# Nanobody design against a 4'-phosphopantetheinyl transferase domain

The target is a 4'-phosphopantetheinyl transferase domain-containing protein from unclassified Bdellovibrionales.

Target sequence: MIYKIFSGNAPIPTDILKQFTSSVRAQSYYYSRMALLECLQSMDQPGELTDLNIINHHHLEKFPNFLVSLSHTQNVGAGVIAATKECQSIGMDIEFCTRLIDPKTSKFFKTLHDQEHGGDNLLWLWVKKEASFKALSSTILNKTLVLTDIWIRGDEFGLIKNPQTLGKIILNEENVLGQKLLVAIALLF

Starting nanobody, numbered sequentially along the chain: QVQLVESGGGLVQAGGSLRLACIASGRTRDIEMTAWFRQAPGKEREFVAAIKIEYGGAYYGESVKGRFTISRDNAKNTVYLQMNRLKPEDTAVYFCAASDSDDALSLKPESFQFWGQGTQVTVSS

The two are predicted to dock like this:
Amino acid sequence: MIYKIFSGNAPIPTDILKQFTSSVRAQSYYYSRMALLECLQSMDQPGELTDLNIINHHHLEKFPNFLVSLSHTQNVGAGVIAATKECQSIGMDIEFCTRLIDPKTSKFFKTLHDQEHGGDNLLWLWVKKEASFKALSSTILNKTLVLTDIWIRGDEFGLIKNPQTLGKIILNEENVLGQKLLVAIALLF
Amino acid sequence: QVQLVESGGGLVQAGGSLRLACIASGRTRDIEMTAWFRQAPGKEREFVAAIKIEYGGAYYGESVKGRFTISRDNAKNTVYLQMNRLKPEDTAVYFCAASDSDDALSLKPESFQFWGQGTQVTVSS
């Protein structure tokens, strides 16, 4: 498993910009895919943005054994690649540690089934829920899933309807743009 | 620009169902998230449901969870709100809104850049 973070003020290519009228959307699209390219380069698989067709938000078309997930936040994109022999699916979410969560919004993702290490850190719970959702959503029938259907217990996750552990979460911190960035990666087994 | 048009509102008896549609046109690739809000007379706009366009992840307000279902058909640039077991308290103007961000931590009206004109839903007792 390899993940990369792409950040900075790199100009967005004109052929990308033409696909959007929102600069925010163009940036999130471009930065997350540049992070995936860096993953491929680290694997000695050089390529271009046109090589990054993603099938069902699950794997690369050109490399069907490469499971992928993308995430973005304020001027930062991220991508992760894992081999299909390592897990069934992966999900990734990133967020700056300085992000404040309005306690009123916790009802959209927190439930009584959640158990966090070291106390009630809503931001950590949220990034773990988002990563777990992405890992599950590409493999679940009907594809209609909500964050409150998922339980988080430390570095494990599963579905509330069936309390079996379905996967594992890796939580890392990175220094990006002078700030600490949370990186959550969910592996569905 | 993105334009949003709602349809499917109307009058229904309590316990009934309605399906709202939000059709997006224009530069629809700008949209990362679409939401439904509602506003009853004399009240503030209330979050109802949201869906992320790429992954299909859904979020529901507490008063509608288990009764309403949000879904998408990206080929038609349409987001639906299936409303079941309707109550008189569900009477409101329902607005479709869209954002160029998928930030689900801020499901407030201020976080959405594009808005429809609204469609009236009236639930009689």

All structures and shifts in binding described here are computed, and none has been checked by experiment.

## CDR1 and the neighboring loops

Problem: What does E32Y+A104D+L107A do to the starting design?

Solution: Predicted binding is weaker. Binder Tyr32 touches target Arg25 and His72 but lacks the hydrogen bond Glu32 made to His72. Asp104 grazes target Arg99 instead of Trp126, and Ala107 offers target Phe108 less nonpolar surface than leucine did. A new contact between binder Asp102 and target His72 apparently does not compensate.

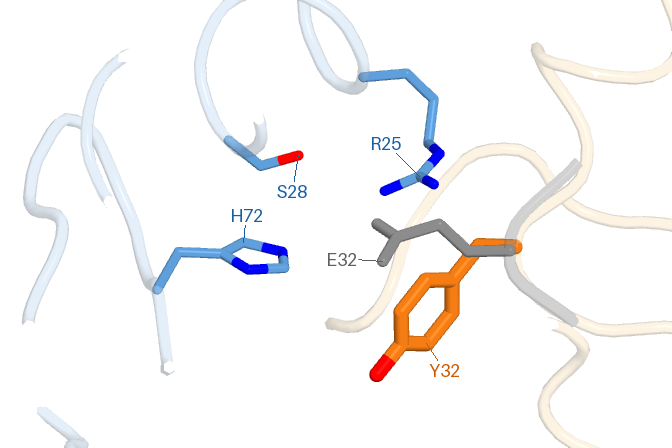
E32Y beside target Arg25, Ser28 and His72, with the old side chain gray, the new one orange and target residues blue. The close-ups each come from a single predicted structure, whose polar contacts are dashed; the text follows the consensus of the predictions, so the two can differ.

Problem: How does D30E+Y59V fare?

Solution: The calculation strongly disfavors it. Binder Asp30 was hydrogen-bonded to target Thr21 and the backbone of Thr21 and Ser22, while Tyr59 bonded to target Glu130 and lay against Leu147. The variant has no reliable placement. Glutamate may be too long for the first network, and valine has no hydroxyl for the second.

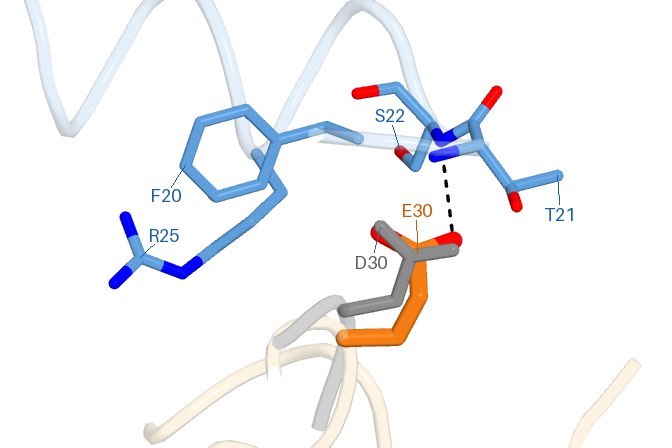
D30E near target Phe20, Thr21 and Ser22.

Problem: What follows from R27F+D30G+D103S?

Solution: It falls far behind in the prediction, and its position on the target becomes uncertain. The changes remove binder Arg27's hydrogen bond to the backbone of target Lys18, Asp30's carboxylate at target Thr21 and Ser22, and Asp103's salt bridge to target Arg99. Any of these polar losses could matter.

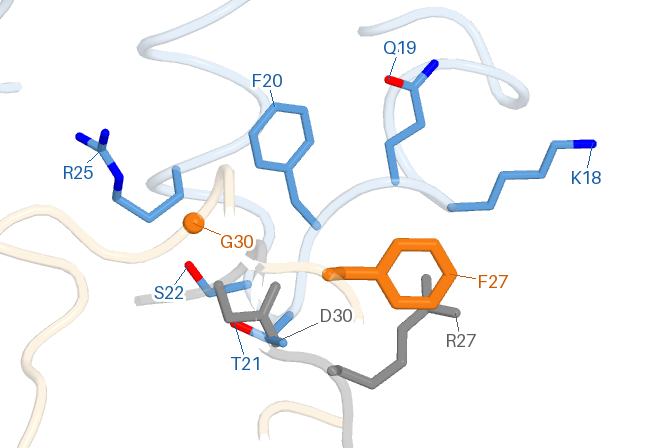
D30G and R27F near target Lys18, Thr21 and Ser22.

Problem: What happens when E32R+Y59K adds positive charge?

Solution: Predicted binding is much weaker, and no dependable complex emerges. Binder Glu32 had touched target Arg25 and bonded to His72. Lys59 might pair with target Glu130 in principle, but it gives up the tyrosine ring that rested on Leu147. This design cannot separate the two effects.

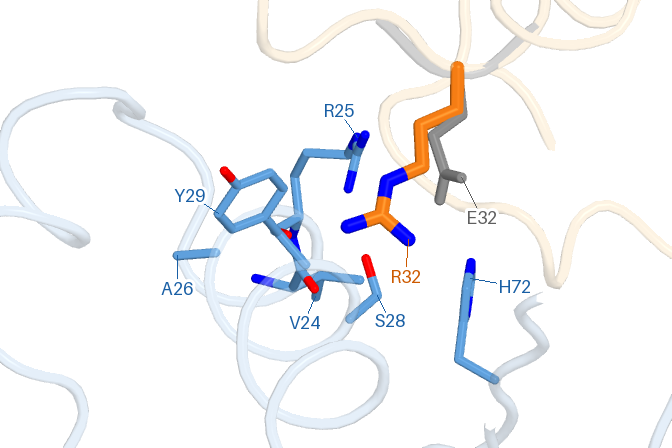
E32R laid onto the earlier design's pose, near target Arg25 and His72.

Problem: How does R29S+E32Y+D100V compare with the starting design?

Solution: It is predicted to impair binding severely. Binder Arg29 had bonded to target Gln19 and touched Phe20, Glu32 to His72, and Asp100 to Ser22. Serine is much shorter than arginine and valine's side chain cannot hydrogen-bond, which may explain why the model cannot place this variant with confidence.

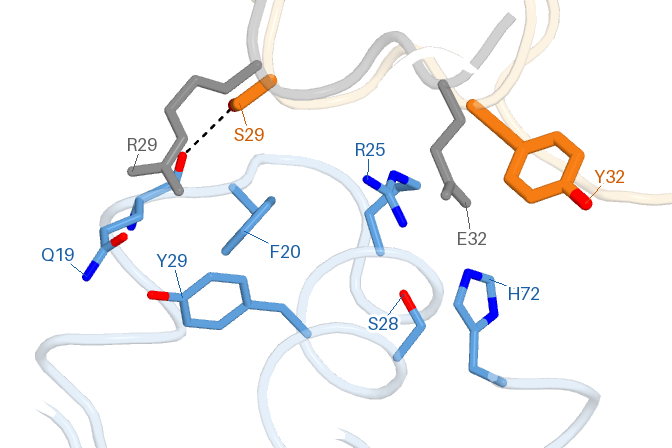
R29S and E32Y near target Gln19, Phe20, Arg25 and His72.

Problem: What is the effect of R27N+E32R?

Solution: Predicted binding is stronger, and this becomes the working design. Binder Asn27 still touches target Thr21 but drops the bond to Lys18. Arg32 lies against target Arg25, a pairing of like charges, so the changed residues' contacts do not explain the gain. Elsewhere, binder Arg29 adds a backbone hydrogen bond with Arg25, and Glu62 meets target Lys107. Since arginine fits at 32 here, Y59K looks the likelier problem in E32R+Y59K.

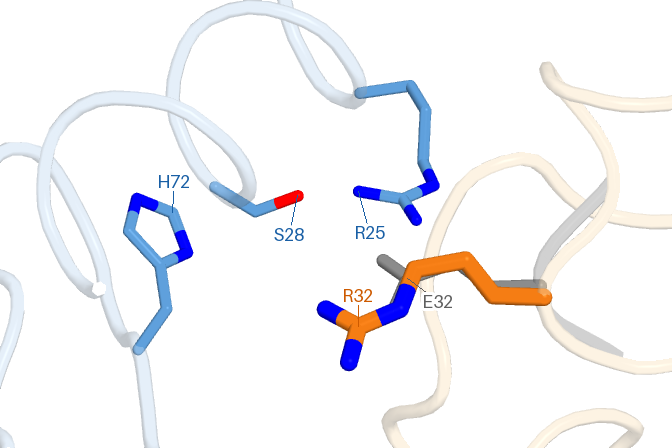
E32R beside target Arg25, Ser28 and His72.

## The aromatic patches and the CDR1 edge

Problem: What do the phenylalanines of Y55F+L105F bring?

Solution: The pair is predicted to be very harmful. Binder Phe55 retains tyrosine's contacts with target His57 and Lys134. Phe105, like leucine, meets target Arg99, Ile101 and Trp126, and it also reaches Glu95. A rigid ring beside that carboxylate may fit poorly, but the contacts leave the size of the drop unexplained.

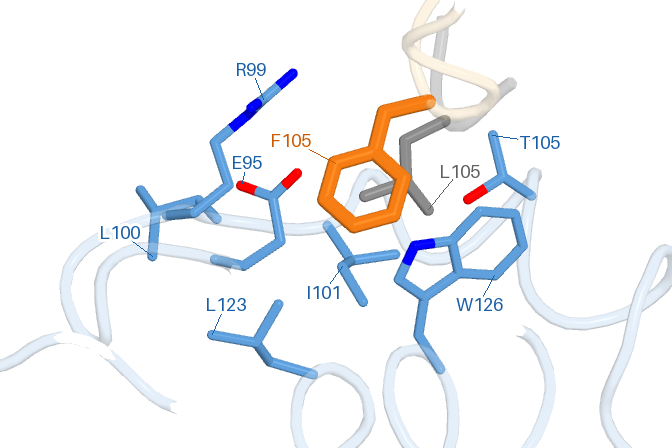
L105F among target Glu95, Arg99, Ile101 and Trp126.

Problem: How do the larger side chains of Y59W+A104W perform?

Solution: They come out far behind in the prediction. In the working design, binder Tyr59 touches target Phe108, Trp126 and Leu147 and bonds to Glu130, whereas Trp59 keeps only Phe108 and Leu147. Trp104 loses alanine's contact with Trp126. Binder Glu62 and Asp100 also leave target Lys107 and Val24, respectively, suggesting that the bulk shifts the interface.

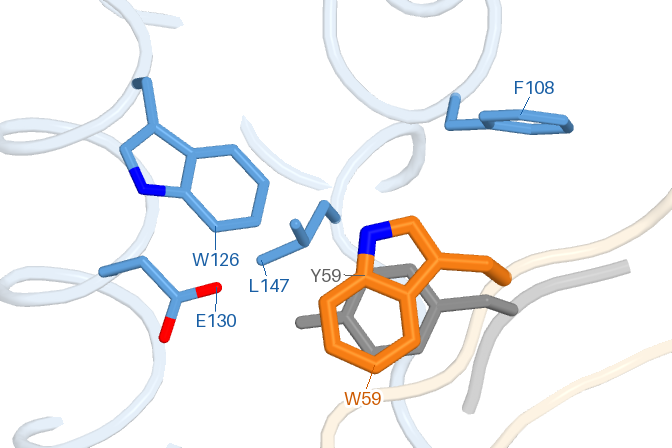
Y59W with target Phe108, Trp126, Glu130 and Leu147.

Problem: What happens when N27I+D30L makes CDR1 more hydrophobic?

Solution: Predicted binding weakens sharply, with no trustworthy docking geometry. Both original binder residues touched target Thr21. Leucine resembles aspartate in shape but cannot accept hydrogen bonds from the target's Thr21–Ser22 loop, a plausible cause, although Ile27 may contribute.

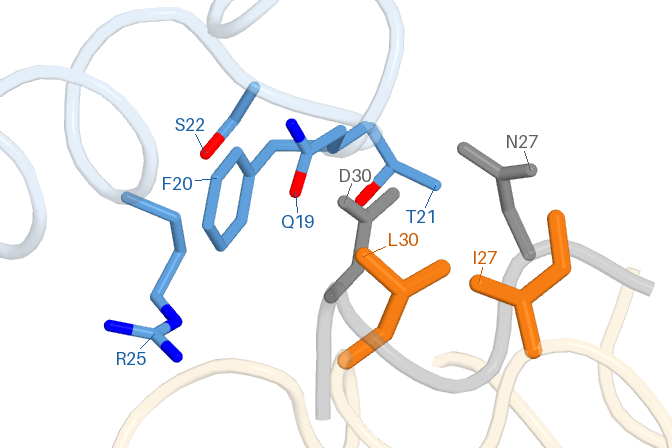
D30L and N27I near target Phe20, Thr21 and Ser22.

Problem: Where does I53L+G57T+S111T leave the binder?

Solution: It comes out ahead in the prediction, and all three changes enter the working design. Binder Gly57 only brushed target Phe133, while Thr57 rests against Phe133 and Leu147. Positions 53 and 111 make no lasting target contact before or after. Binder Asp103 also no longer sits near the like-charged target Glu95. Better filling of the nonpolar patch is a reasonable inference, though no change is tested alone.

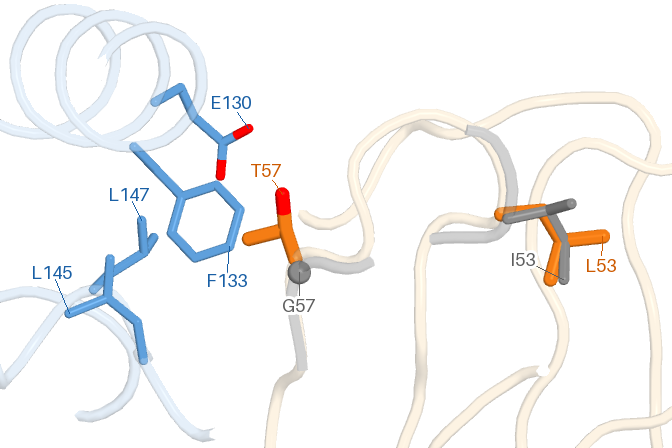
G57T and I53L near target Phe133, Leu145 and Leu147.

## CDR3 and the adjoining CDR2 face

Problem: What is the result of R29K+L105T?

Solution: The calculation disfavors it. Binder Lys29 keeps target Phe20 but loses arginine's hydrogen bonds with Gln19 and Arg25. The binder's new threonine retains leucine's neighbors and bonds to target Arg99 and, through backbone, target Thr105. Binder Asn27 gains a bond to target Thr21 too. These additions may not repay the lost arginine bonds and reduced nonpolar bulk.

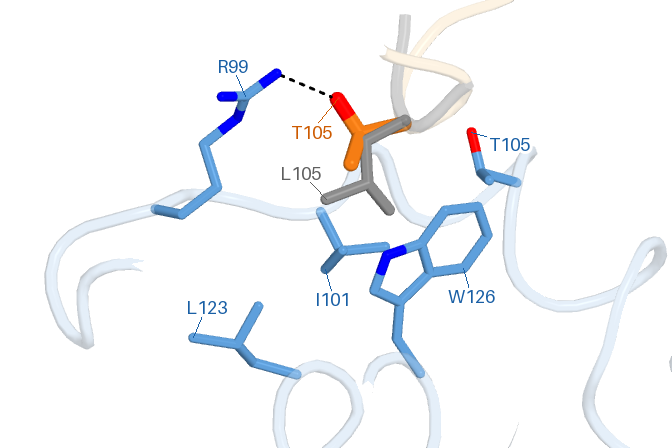
L105T among target Arg99, Ile101, Thr105 and Trp126.

Problem: How does the conservative pair D100N+L105V do?

Solution: Predicted binding is far weaker. Binder Asn100 preserves the hydrogen bond to target Ser22 but loses the charge and the Val24 contact. Val105 still meets target Arg99, Ile101 and Trp126 and adds a backbone bond with target Thr105. Valine may fill this site less well than leucine, but such modest contact differences hardly account for the drop.

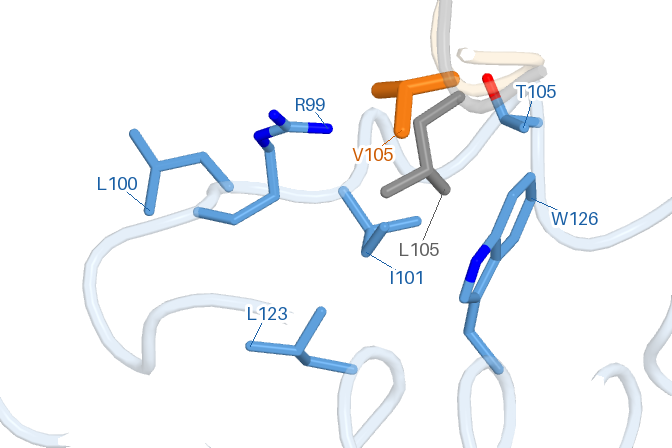
L105V among target Arg99, Ile101, Thr105 and Trp126.

Problem: What does Y59K+D102Y do to the working design?

Solution: It is predicted to impair binding greatly, leaving the binder's placement unresolved. Binder Asp102 had only skimmed target His72, whereas Tyr59 engaged target Phe108, Trp126, Glu130 and Leu147. As with E32R+Y59K, losing that ring is the likelier cause.

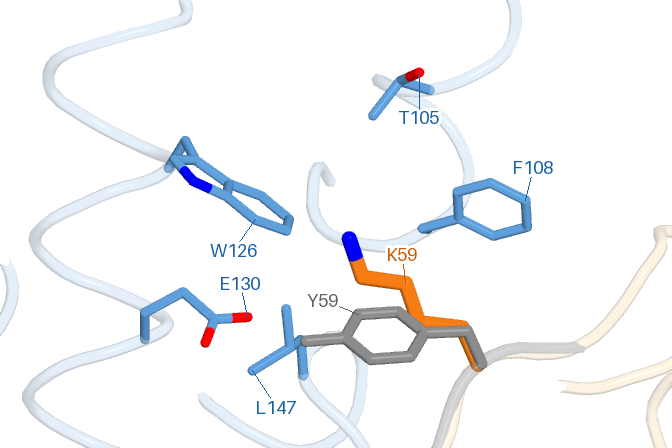
Y59K laid onto the earlier design's pose, near target Phe108, Trp126, Glu130 and Leu147.

Problem: What comes of the polar changes A58D+L107Q?

Solution: They are heavily disfavored by the calculation. Binder Ala58 grazed target Val146, and Asp58 makes only glancing contact with Thr144, Leu145 and Val146. Gln107 replaces leucine against target Phe108. Binder Leu105 gains target Phe109, but binder Lys65 loses its bond to target Thr148. Polar groups probably suit these largely nonpolar surfaces poorly.

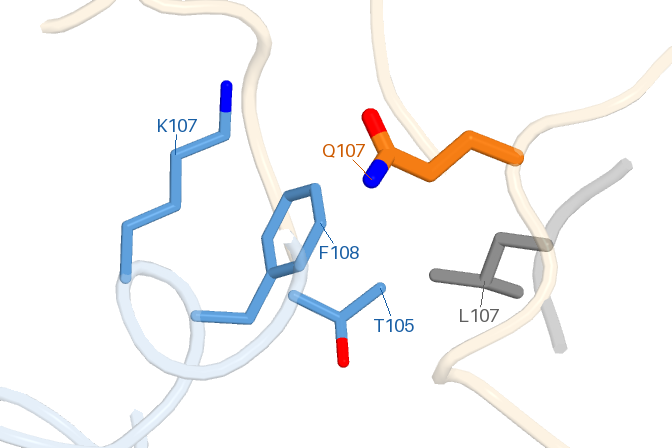
L107Q beside target Thr105, Lys107 and Phe108.

Problem: What does A58P+S106E do?

Solution: It is predicted to improve binding, and both changes join the working design. Binder Pro58 sits against target Phe133 and Val146, where alanine scarcely reached Val146. Glu106 turns serine's faint contact with target Arg99 into a salt bridge. Either the nonpolar ring or the charge pairing could supply the gain, and both may.

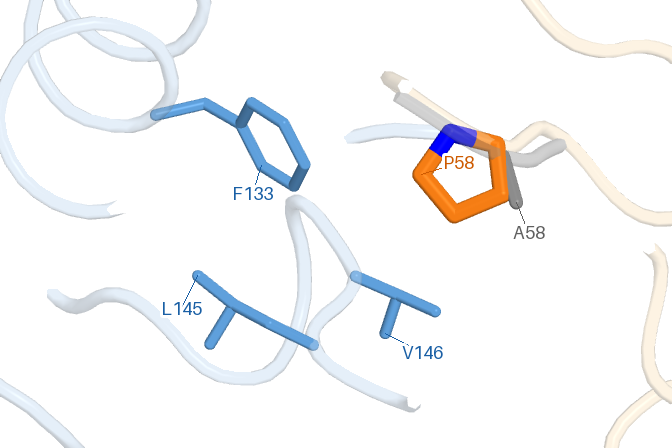
A58P beside target Phe133, Leu145 and Val146.

Problem: How does K52R+Y55L+L105D fare?

Solution: It trails far behind in the prediction, without a credible bound arrangement. Binder Lys52 had formed a salt bridge with target Glu130, and Tyr55 lay against target His57 and Lys134. Arginine alters the bridge's geometry and leucine removes the ring. Asp105 would put a charge where leucine met target Ile101 and Trp126, probably a costly exchange even with Arg99 nearby.

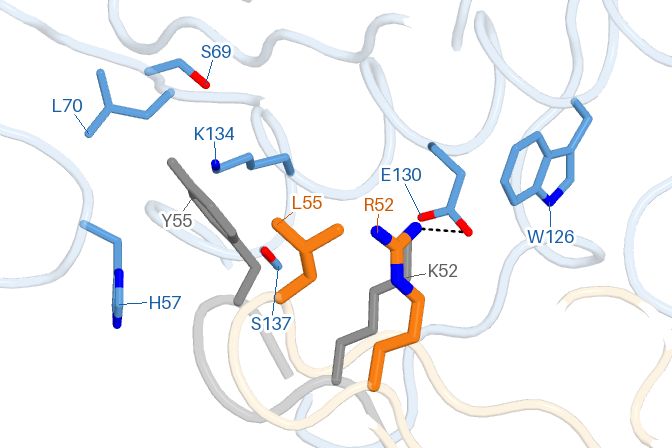
Y55L and K52R near target His57, Glu130 and Lys134.

## What the target wants

The best design carries R27N+E32R+I53L+G57T+A58P+S106E+S111T. Its predicted binding is far stronger than the starting design's, and its interface is modelled with confidence.

Final sequence: QVQLVESGGGLVQAGGSLRLACIASGNTRDIRMTAWFRQAPGKEREFVAAIKLEYGTPYYGESVKGRFTISRDNAKNTVYLQMNRLKPEDTAVYFCAASDSDDALELKPETFQFWGQGTQVTVSS

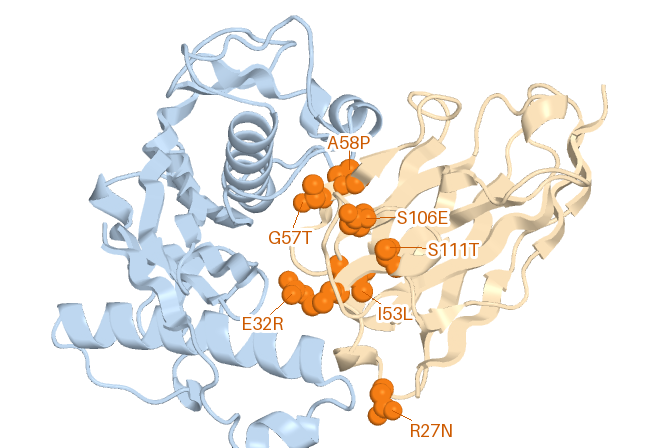
The final complex, with the target pale blue, the binder pale orange and side chains that differ from the start as orange spheres.

The predictions favor polar partners for the target's Gln19–Ser22 stretch: binder Arg29, Asp30 and Asp100 all hydrogen-bond there. Binder Asn27 and Arg32 are accepted together, and in the final model Arg32 bonds to target His72.

In CDR2, they favor compact side chains, Thr57 and Pro58, against the patch formed by target Phe133, Val146 and Leu147. Binder Tyr59 supplies both a ring for target Phe108, Trp126 and Leu147 and a hydroxyl for Glu130, which also pairs with binder Lys52. Tyr55 covers target His57 and Lys134.

In CDR3, they favor acids at binder positions 103 and 106 facing target Arg99, a small Ala104 beside Trp126, Leu105 against Ile101 and Trp126, and Leu107 against Phe108.

The calculations argue against replacing binder Asp30, Tyr59 or Leu105, since every design that does so falls behind. Added bulk at 104 and polar groups at 58 and 107 also look unpromising. Because every design combines changes, these preferences for individual positions remain inferences.